User: The target is bacterial SsrA-binding protein.

Target sequence: MTRDPGQKTPIARNRRAFHDFEILEKVEAGLVLQGTEVKSLRAGNVSFNDAHARVRNGEVWLHGLHIAPYACGNSWSQHEPTRPRKLLLRKSEIRKLSAKVDRQGLTLVPLDLYFRRGYAKLTLGVGRGRKKHDKRQALREKQDKLAMAREARRR

Starting binder: PGEDEEVLFYIPLRNAETLRSIGDSYSRISLRQARELAEELLKRYGARATIEPDEDPNVMRLNAFFPPGVDAREVITRIDRVVLRLAQ

Modelled complex:
């Protein structure tokens, strides 16, 4: 029996992705990281910003992920915060993702980051951009909450 | 969490006028440090901020609202610097 698949230690979740995309599928991927990047992730210093993945030359590359510089590292070993990073996926998974991007117009977006058995992992989502109607409804709900807060403070 | 107890903060960055997201960040900081960060964002960018519990009970939120024209990547870099300084 598989008694110990490894506990996930959460780092961060890409909350904007769930508002911007309808997530159709998910796959776990590893990341090719520098030592200073791993240290910053352990300290929880990360931003997804506009992060997305692209398939190029049979590999999947994560763009736009911001991993903060690490304070205790020297300047020689500091990483570029938003450098492109190769995702570690099985060849069959890459082929399926490539087909979805090319043929179905779907977008690859990181959904979260976590550690498992000491290695950094992420959940890669296959998403469809939400229509204006869906985004407008979410924005309206947020605006209503802010308007209520402002109303309570008026006067 | 206690004033000096570090907790994961979700830091959504928004345009104050359109309410659209311009970015976000995560940092493991205390409530005291979160208030110091909020003061720095106000001082440097004129950003208003609120601190509240998140829906996830293990997460706090620092909501930041910026005037138009602020570059989210610069803000994220500034947040990194402030958080690192406060950790010293």
């Amino acid at each position: 029996m598989t008694r110990d698949p490894g506990q996930k230690t959460p780092i961060a979740r890409n909350r904007r992705a769930f508002h911007d995309f309808e997530i159709l599928e998910k796959v776990e991927a590893g990341l090719v990281l520098q030592g200073t990047e791993v240290k910053s992730l352990r300290a929880g210093n990360v931003s997804f910003n506009d992060a997305h993945a692209r398939v190029r030359n049979g590999e999947v590359w994560l763009h736009g992920l911001h991993i903060a510089p690490y304070a205790c590292g020297n300047s020689w070993s500091q990483h570029e915060p938003t450098r492109p990073r190769k995702l570690l996926l099985r060849k069959s998974e890459i082929r399926k993702l490539s087909a979805k991007v090319d043929r179905q117009g779907l977008t690859l977006v990181p959904l979260d980051l976590y550690f498992r058995r000491g290695y950094a992992k992420l959940t890669l989502g296959v998403g469809r951009g939400r229509k204006k109607h869906d985004k407008r409804q979410a924005l309206r709900e947020k605006q209503d909450k802010l308007a209520m807060a402002r109303e309570a403070r008026r006067r | 969490p206690g004033e000096d107890e570090e907790v994961l903060f979700y830091i959504p960055l928004r345009n104050a006028e359109t309410l659209r997201s311009i970015g976000d960040s995560y940092s493991r900081i205390s409530l005291r440090q979160a208030r110091e960060l909020a003061e720095e964002l106000l001082k440097r960018y004129g950003a208003r901020a609120t601190i509240e519990p998140d829906e996830d009970p293990n997460v706090m939120r620092l909501n930041a609202f910026f005037p138009p024209g602020v570059d989210a990547r610069e803000v994220i870099t500034r947040i990194d610097r402030v958080v690192l300084r406060l950790a010293q």

All structures and binding outcomes here are computed by a model rather than measured.

In the first round, what do the binder substitutions G23S and Y26K do?

Advisor: They are predicted to weaken binding. Both lie in binder strand 2, where Gly23 only grazes the target. Tyr26 rests against target Ala12 and Arg13, hydrogen-bonds to Arg15 and the Arg13 backbone, and pairs backbones with Val46. Lysine puts positive charge beside those arginines, a plausible penalty, though the variant has no reliable pose to inspect.

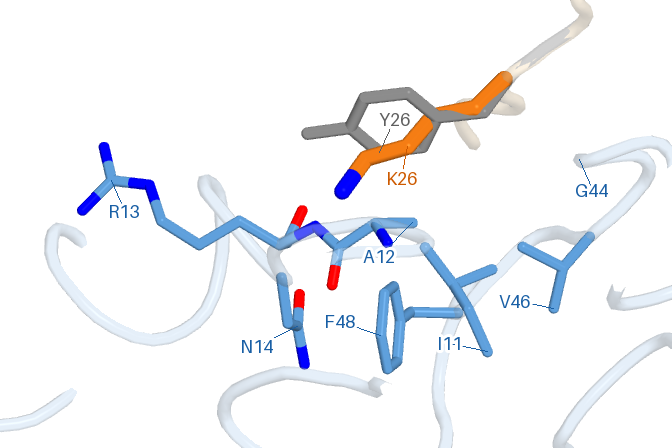
Y26K overlaid on the earlier pose near target Ala12, Arg13 and Val46, with the old side chain gray, the new orange and target residues blue. Each close-up shows one of several predicted models, with close polar atoms joined by dashes; some don't hold up in repeat predictions, and the text doesn't count them.

User: What about D54H with R73Q?

Advisor: This is expected to be a weaker binder, with an uncertain placement. The binder's loop residue Asp54 forms a salt bridge with target Arg15, which histidine probably cannot replace. Arg73, in helix 2, only skims target Asn49.

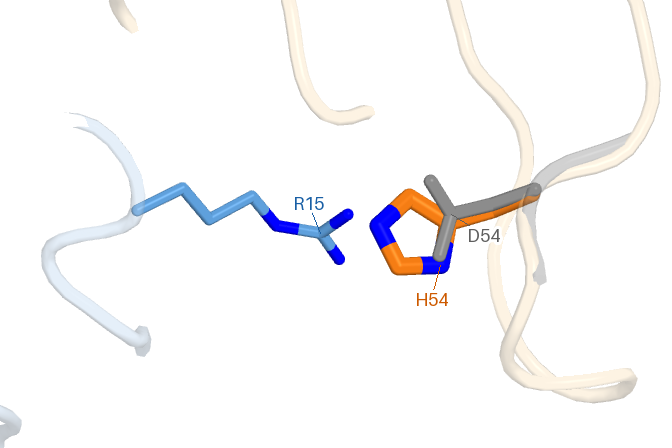
D54H overlaid on the earlier pose beside target Arg15.

User: And Y10D with S25W?

Advisor: The pair is predicted to bind worse and finds no dependable pose. Tyr10, in binder strand 1, lies against target Arg15, and aspartate removes that ring. Tryptophan may also be too bulky where strand 2's Ser25 brushes target Val46 and Ser47.

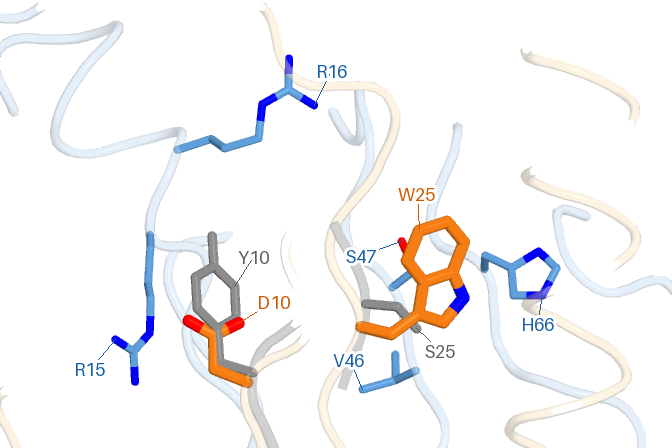
Y10D and S25W overlaid on the earlier pose near target Arg15, Val46 and Ser47.

User: How do L8I and L84V fare?

Advisor: They are predicted to weaken binding, leaving the pose unresolved. Binder Leu8, in strand 1, grazes target Ile11 and Gly44, while Leu84, in helix 2, meets target Ala71. Both replacements branch close to the backbone and may fit less well.

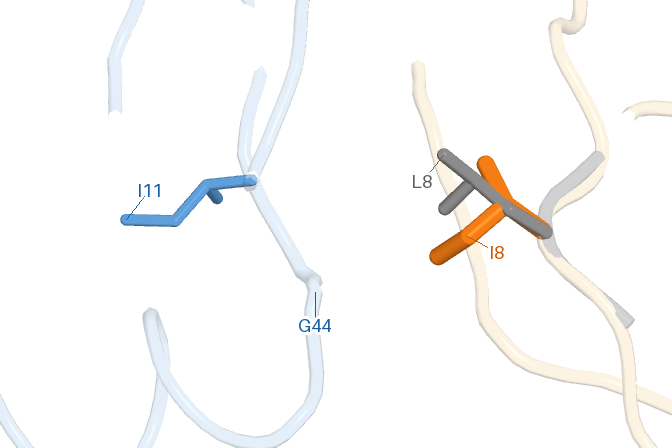
L8I overlaid on the earlier pose near target Ile11 and Gly44.

User: What happens with S21Q and S25M?

Advisor: This is expected to be a much stronger binder, and it becomes the running best. In a binder loop, Gln21 loses serine's hydrogen bond to target Arg16 but still touches it. Met25 settles against target Ser47, and binder Arg28 gains a hydrogen bond to the target's Ala43 backbone. Fuller packing along strand 2 may help, though neither substitution is isolated.

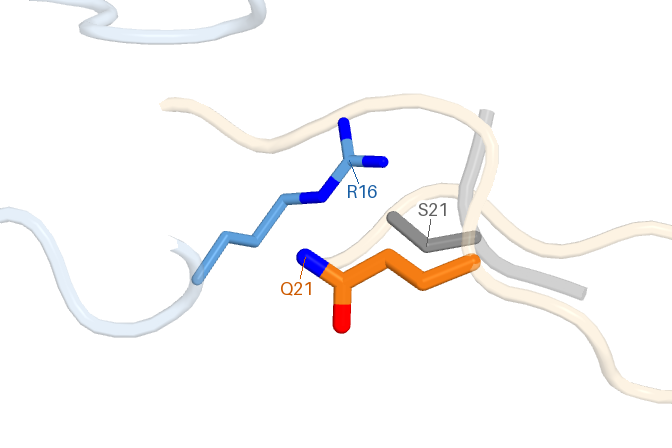
S21Q beside target Arg16.

User: On that design, what about D80F and V83I?

Advisor: They are predicted to strengthen binding, and both carry forward. In binder helix 2, Asp80 hydrogen-bonds to target His66 and touches Ala68 and Pro69. Phe80 gives up that bond but spreads across target Asn45, Val46, Ser47, His66 and Ala68, suggesting this patch suits a nonpolar ring. Ile83 newly grazes target Asn45.

Elsewhere, binder Ser27 and Arg28 pair backbones with target Gly44 and Ala43, replacing Arg28's earlier bonds. Binder Thr77 bonds to His66, while Ile76 leaves target Asn49.

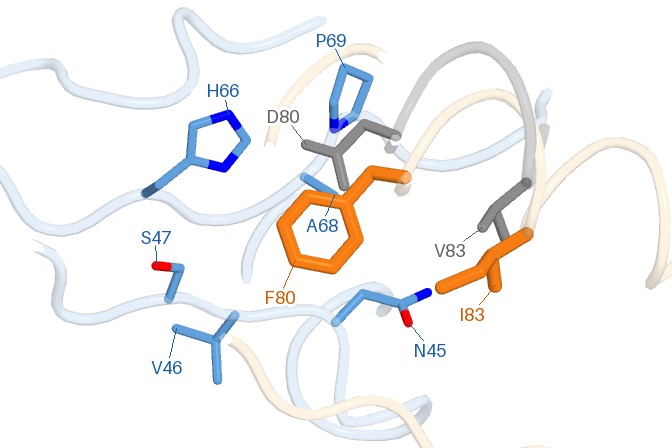
D80F and V83I near target Asn45, Val46, Ser47, His66 and Ala68.

User: What do Y10D and R28F do together?

Advisor: They are predicted to bind far worse than the running best, without a trustworthy pose. Binder Tyr10's ring is again removed from target Arg15. Arg28 holds target Ala43 through its backbone, which phenylalanine could also do, so the contacts don't reveal its share.

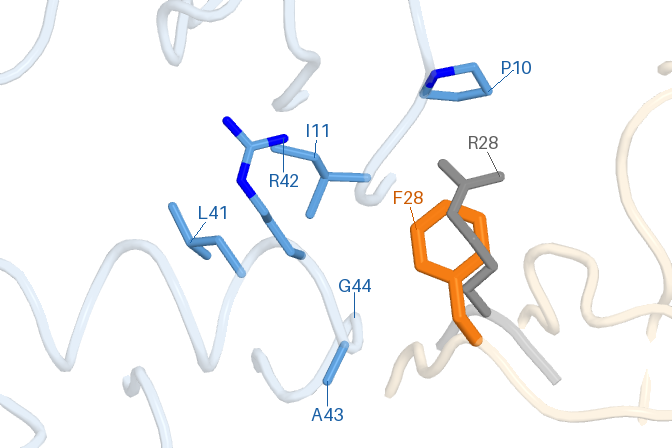
R28F near target Arg42, Ala43 and Gly44.

User: And R14K with Y26L?

Advisor: Expect a much weaker binder, which the model cannot place reliably. Arg14, in binder strand 1, has no stable target contact. Leucine at 26 stays hydrophobic but lacks tyrosine's ring and hydroxyl, probably sacrificing its hydrogen bonds to target Arg13 and Arg15.

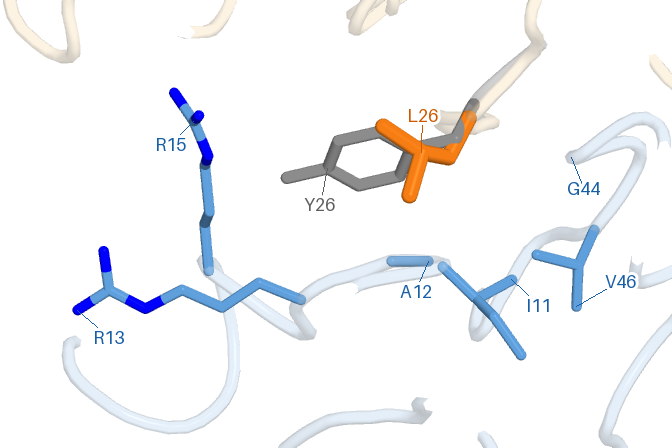
Y26L overlaid on the earlier pose near target Ala12, Arg13 and Arg15.

User: How about Y26K with F80Y?

Advisor: These are predicted to weaken binding sharply, and the pose becomes uncertain. Lysine again replaces the binder tyrosine beside target Arg13 and Arg15. Tyr80 adds a hydroxyl by target Val46 and His66, but losing Tyr26 could account for the drop alone.

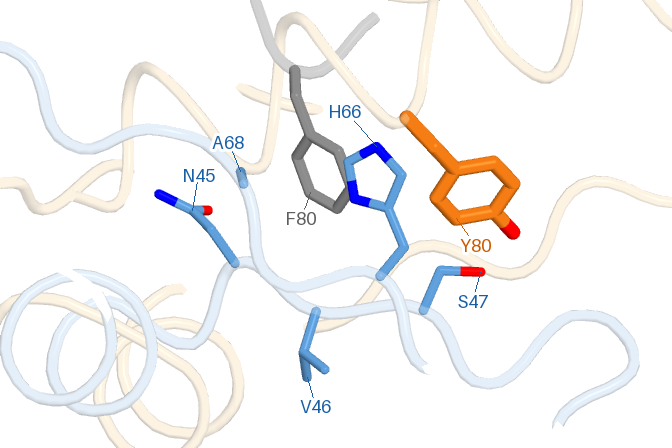
F80Y overlaid on the earlier pose near target Val46, His66 and Ala68.

User: What of Y26Q and R48M?

Advisor: The variant is predicted to bind much worse and has no convincing pose. Binder Arg48, in strand 3, makes no lasting target contact. Gln26 can hydrogen-bond but offers no ring to target Ala12 and Arg13, so polarity alone seems insufficient.

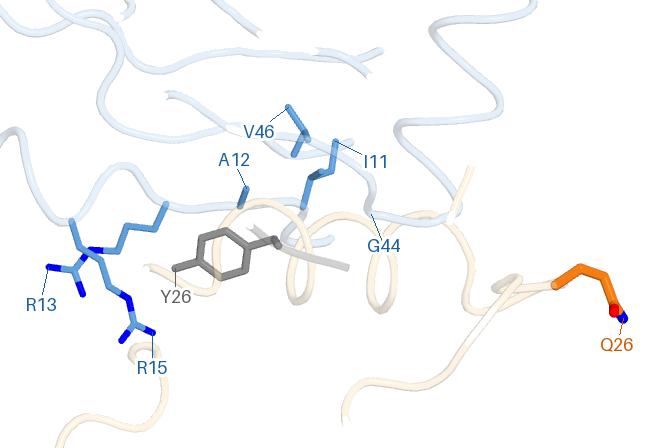
Y26Q overlaid on the earlier pose near target Ala12, Arg13 and Arg15.

User: And R28M with R48I?

Advisor: This is expected to be a far weaker binder, with no settled pose. Binder Arg28 bonds to target Ala43 only through its backbone, and Arg48 has no regular partner, so the contacts don't explain it. Removing these charges might affect the binder's own sheet.

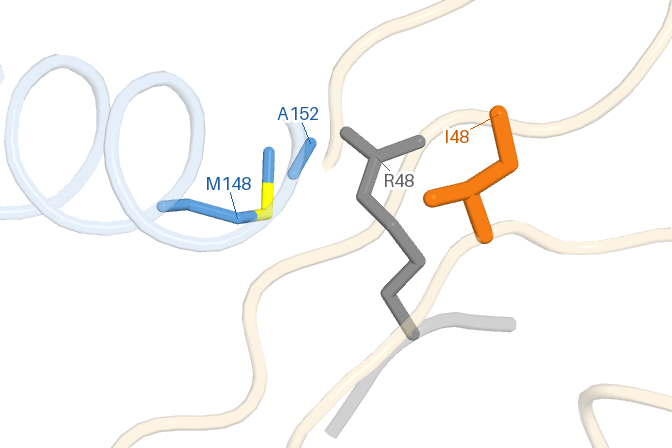
R48I overlaid on the earlier pose near target Met148 and Ala152.

User: What comes of Q21R and D24E?

Advisor: They are predicted to weaken binding greatly. The pose shifts, and neither new residue holds the target. Previously, binder Gln21 brushes target Arg16, and Asp24, in strand 2, makes a backbone hydrogen bond to target Ser47. Arg21 might repel Arg16, but either substitution could be responsible.

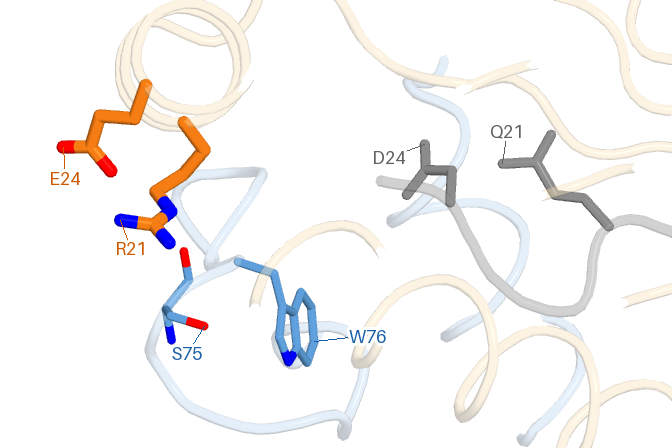
Q21R and D24E near target Ser75 and Trp76, with the old binder overlaid on the new pose.

User: How does R14K fare with D54Y?

Advisor: The pair is predicted to bind far worse, with its position in doubt. Binder Arg14 has no steady contact to lose, whereas Tyr54 cannot form aspartate's salt bridge to target Arg15. As with histidine, the missing negative charge is a likely cause.

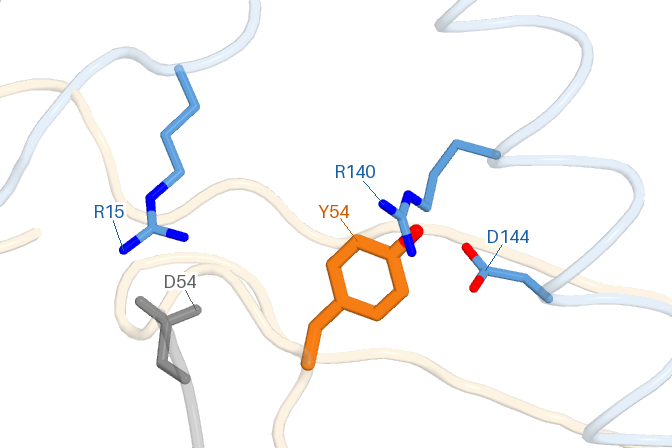
D54Y overlaid on the earlier pose near target Arg15, Arg140 and Asp144.

User: What about R28K and I76T?

Advisor: A much weaker binder is expected, and no clear pose emerges. Lys28 preserves the charge and could keep the backbone bond to target Ala43. In binder helix 2, Ile76 leans on target Ser47 and His66, which the smaller, polar threonine may cover less well.

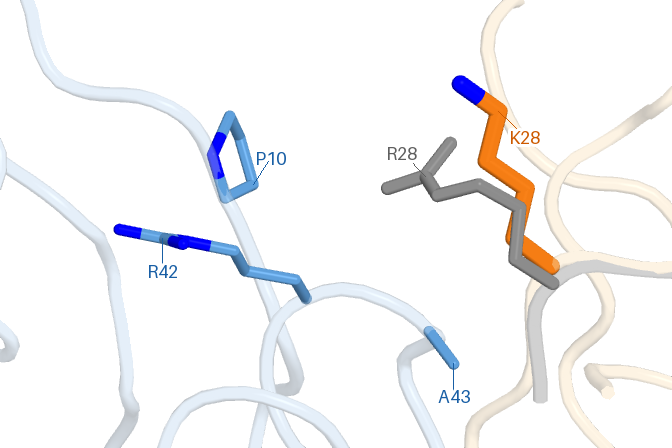
R28K overlaid on the earlier pose near target Pro10, Arg42 and Ala43.

User: And L19E with Y26M?

Advisor: They are predicted to weaken binding substantially. Binder loop position 19 has no steady target contact either way. Met26 keeps target Ala12 and the backbone pairing with Val46, but loses Arg13 and Arg15. A new contact between binder Leu84 and target Tyr70 apparently cannot compensate.

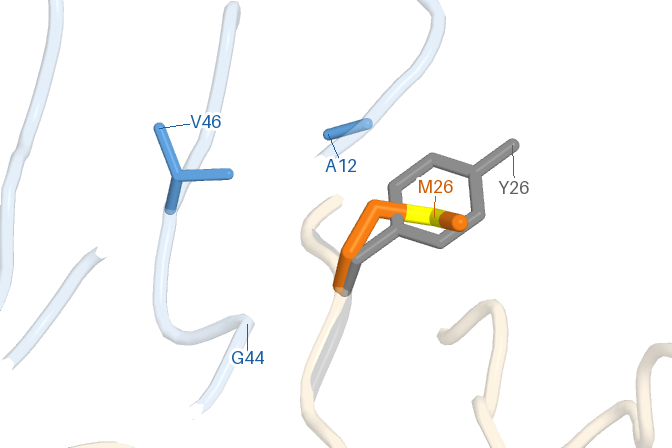
Y26M near target Ala12, Gly44 and Val46, with the old binder overlaid on the new pose.

User: What do R61Q and F80D do?

Advisor: They are predicted to bind much worse. In binder strand 4, Gln61 removes a positive charge near target Arg15, which might be expected to help. But Asp80, though it bonds to target His66 and touches Ala68 and Pro69, abandons Asn45, Val46 and Ser47. The pose shifts, and binder Ile76 loses Ser47 while Thr77 loses His66. The missing ring is the likelier cause.

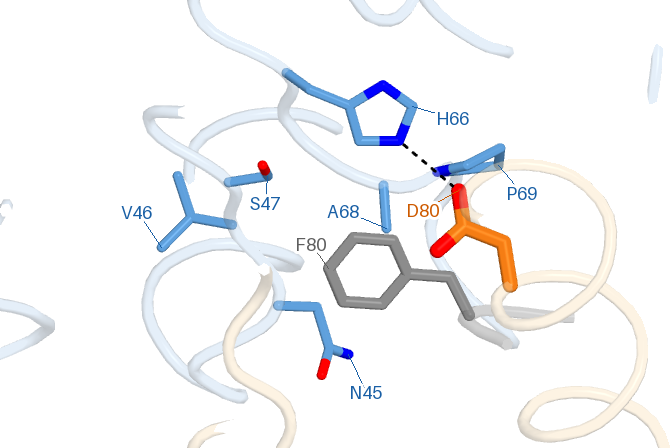
F80D near target Val46, His66, Ala68 and Pro69.

User: How about P12I with M25L?

Advisor: This is expected to be a stronger binder, and it becomes the running best. Leu25 rests on target Ser47 as methionine does, position 12 in binder strand 1 has no steady target contact, and binder Thr77 loses its bond to His66. The contacts don't explain the gain, though replacing proline may steady the strand.

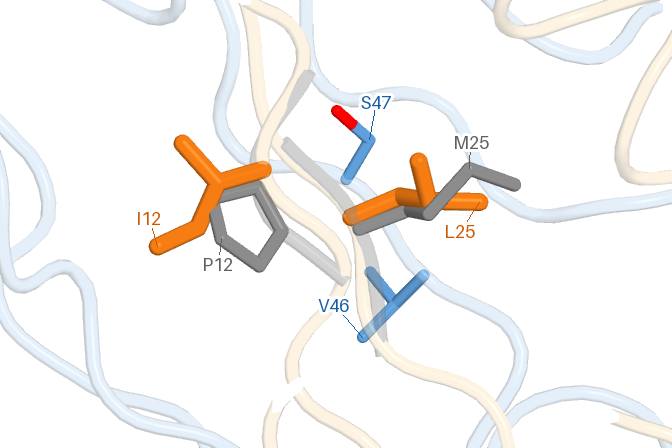
P12I and M25L, with target Val46 and Ser47.

User: And P1V with L41I?

Advisor: They are predicted to strengthen binding, and both are kept. Neither the binder's first residue nor position 41, in helix 1, holds the target before or after. Binder Asp24 gains a backbone hydrogen bond to target Asn49, so any benefit is probably indirect.

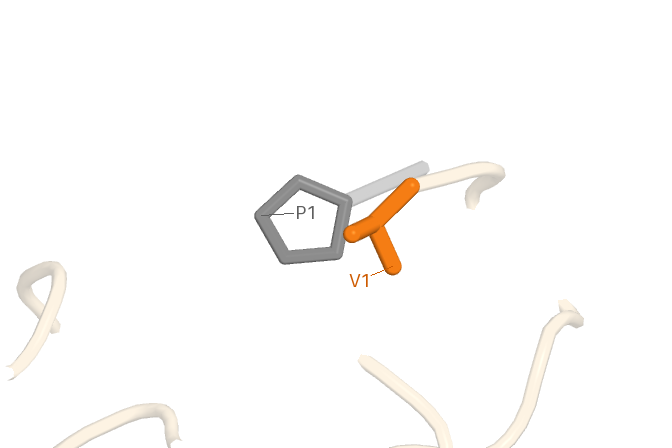
P1V, with no target residue close enough to draw.

User: Which design is best overall, and what does this target want?

Advisor: The best combines P1V, P12I, S21Q, M25L, L41I, D80F and V83I, with position 25 having passed from serine through methionine to leucine. It is predicted to bind far better than the start, with a confidently modelled interface.

Final binder: VGEDEEVLFYIILRNAETLRQIGDLYSRISLRQARELAEEILKRYGARATIEPDEDPNVMRLNAFFPPGVDAREVITRIFRVILRLAQ

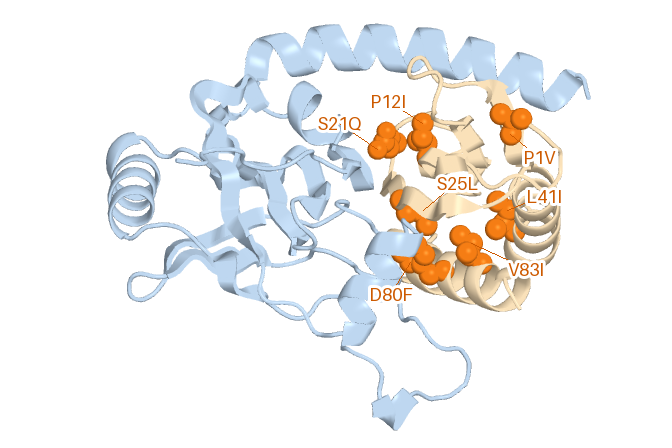
The final complex, with the target pale blue, the binder pale orange and side chains that differ from the start as orange spheres.

Every round pairs substitutions, so individual preferences are inferences. The predictions favor a binder strand, residues 24 to 28, whose backbone bonds to target Ala43, Gly44, Val46, Ser47 and Asn49. It seems to need tyrosine at 26, reaching target Ala12, Arg13 and Arg15, and a medium-sized nonpolar residue at 25, against Ser47. Around target Arg15, the predictions favor the binder's Tyr10 ring and Asp54 charge.

On binder helix 2, they favor nonpolar Ile76, Phe80 and Leu84 over the target surface from Asn45 to Asn49 and His66 to Pro69, with Arg73 forming a salt bridge to target Asp50. They argue against replacing Tyr26, neutralizing Asp54 or returning position 80 to aspartate. Arg28 is also best left alone, since every variant replacing it is predicted to bind far worse.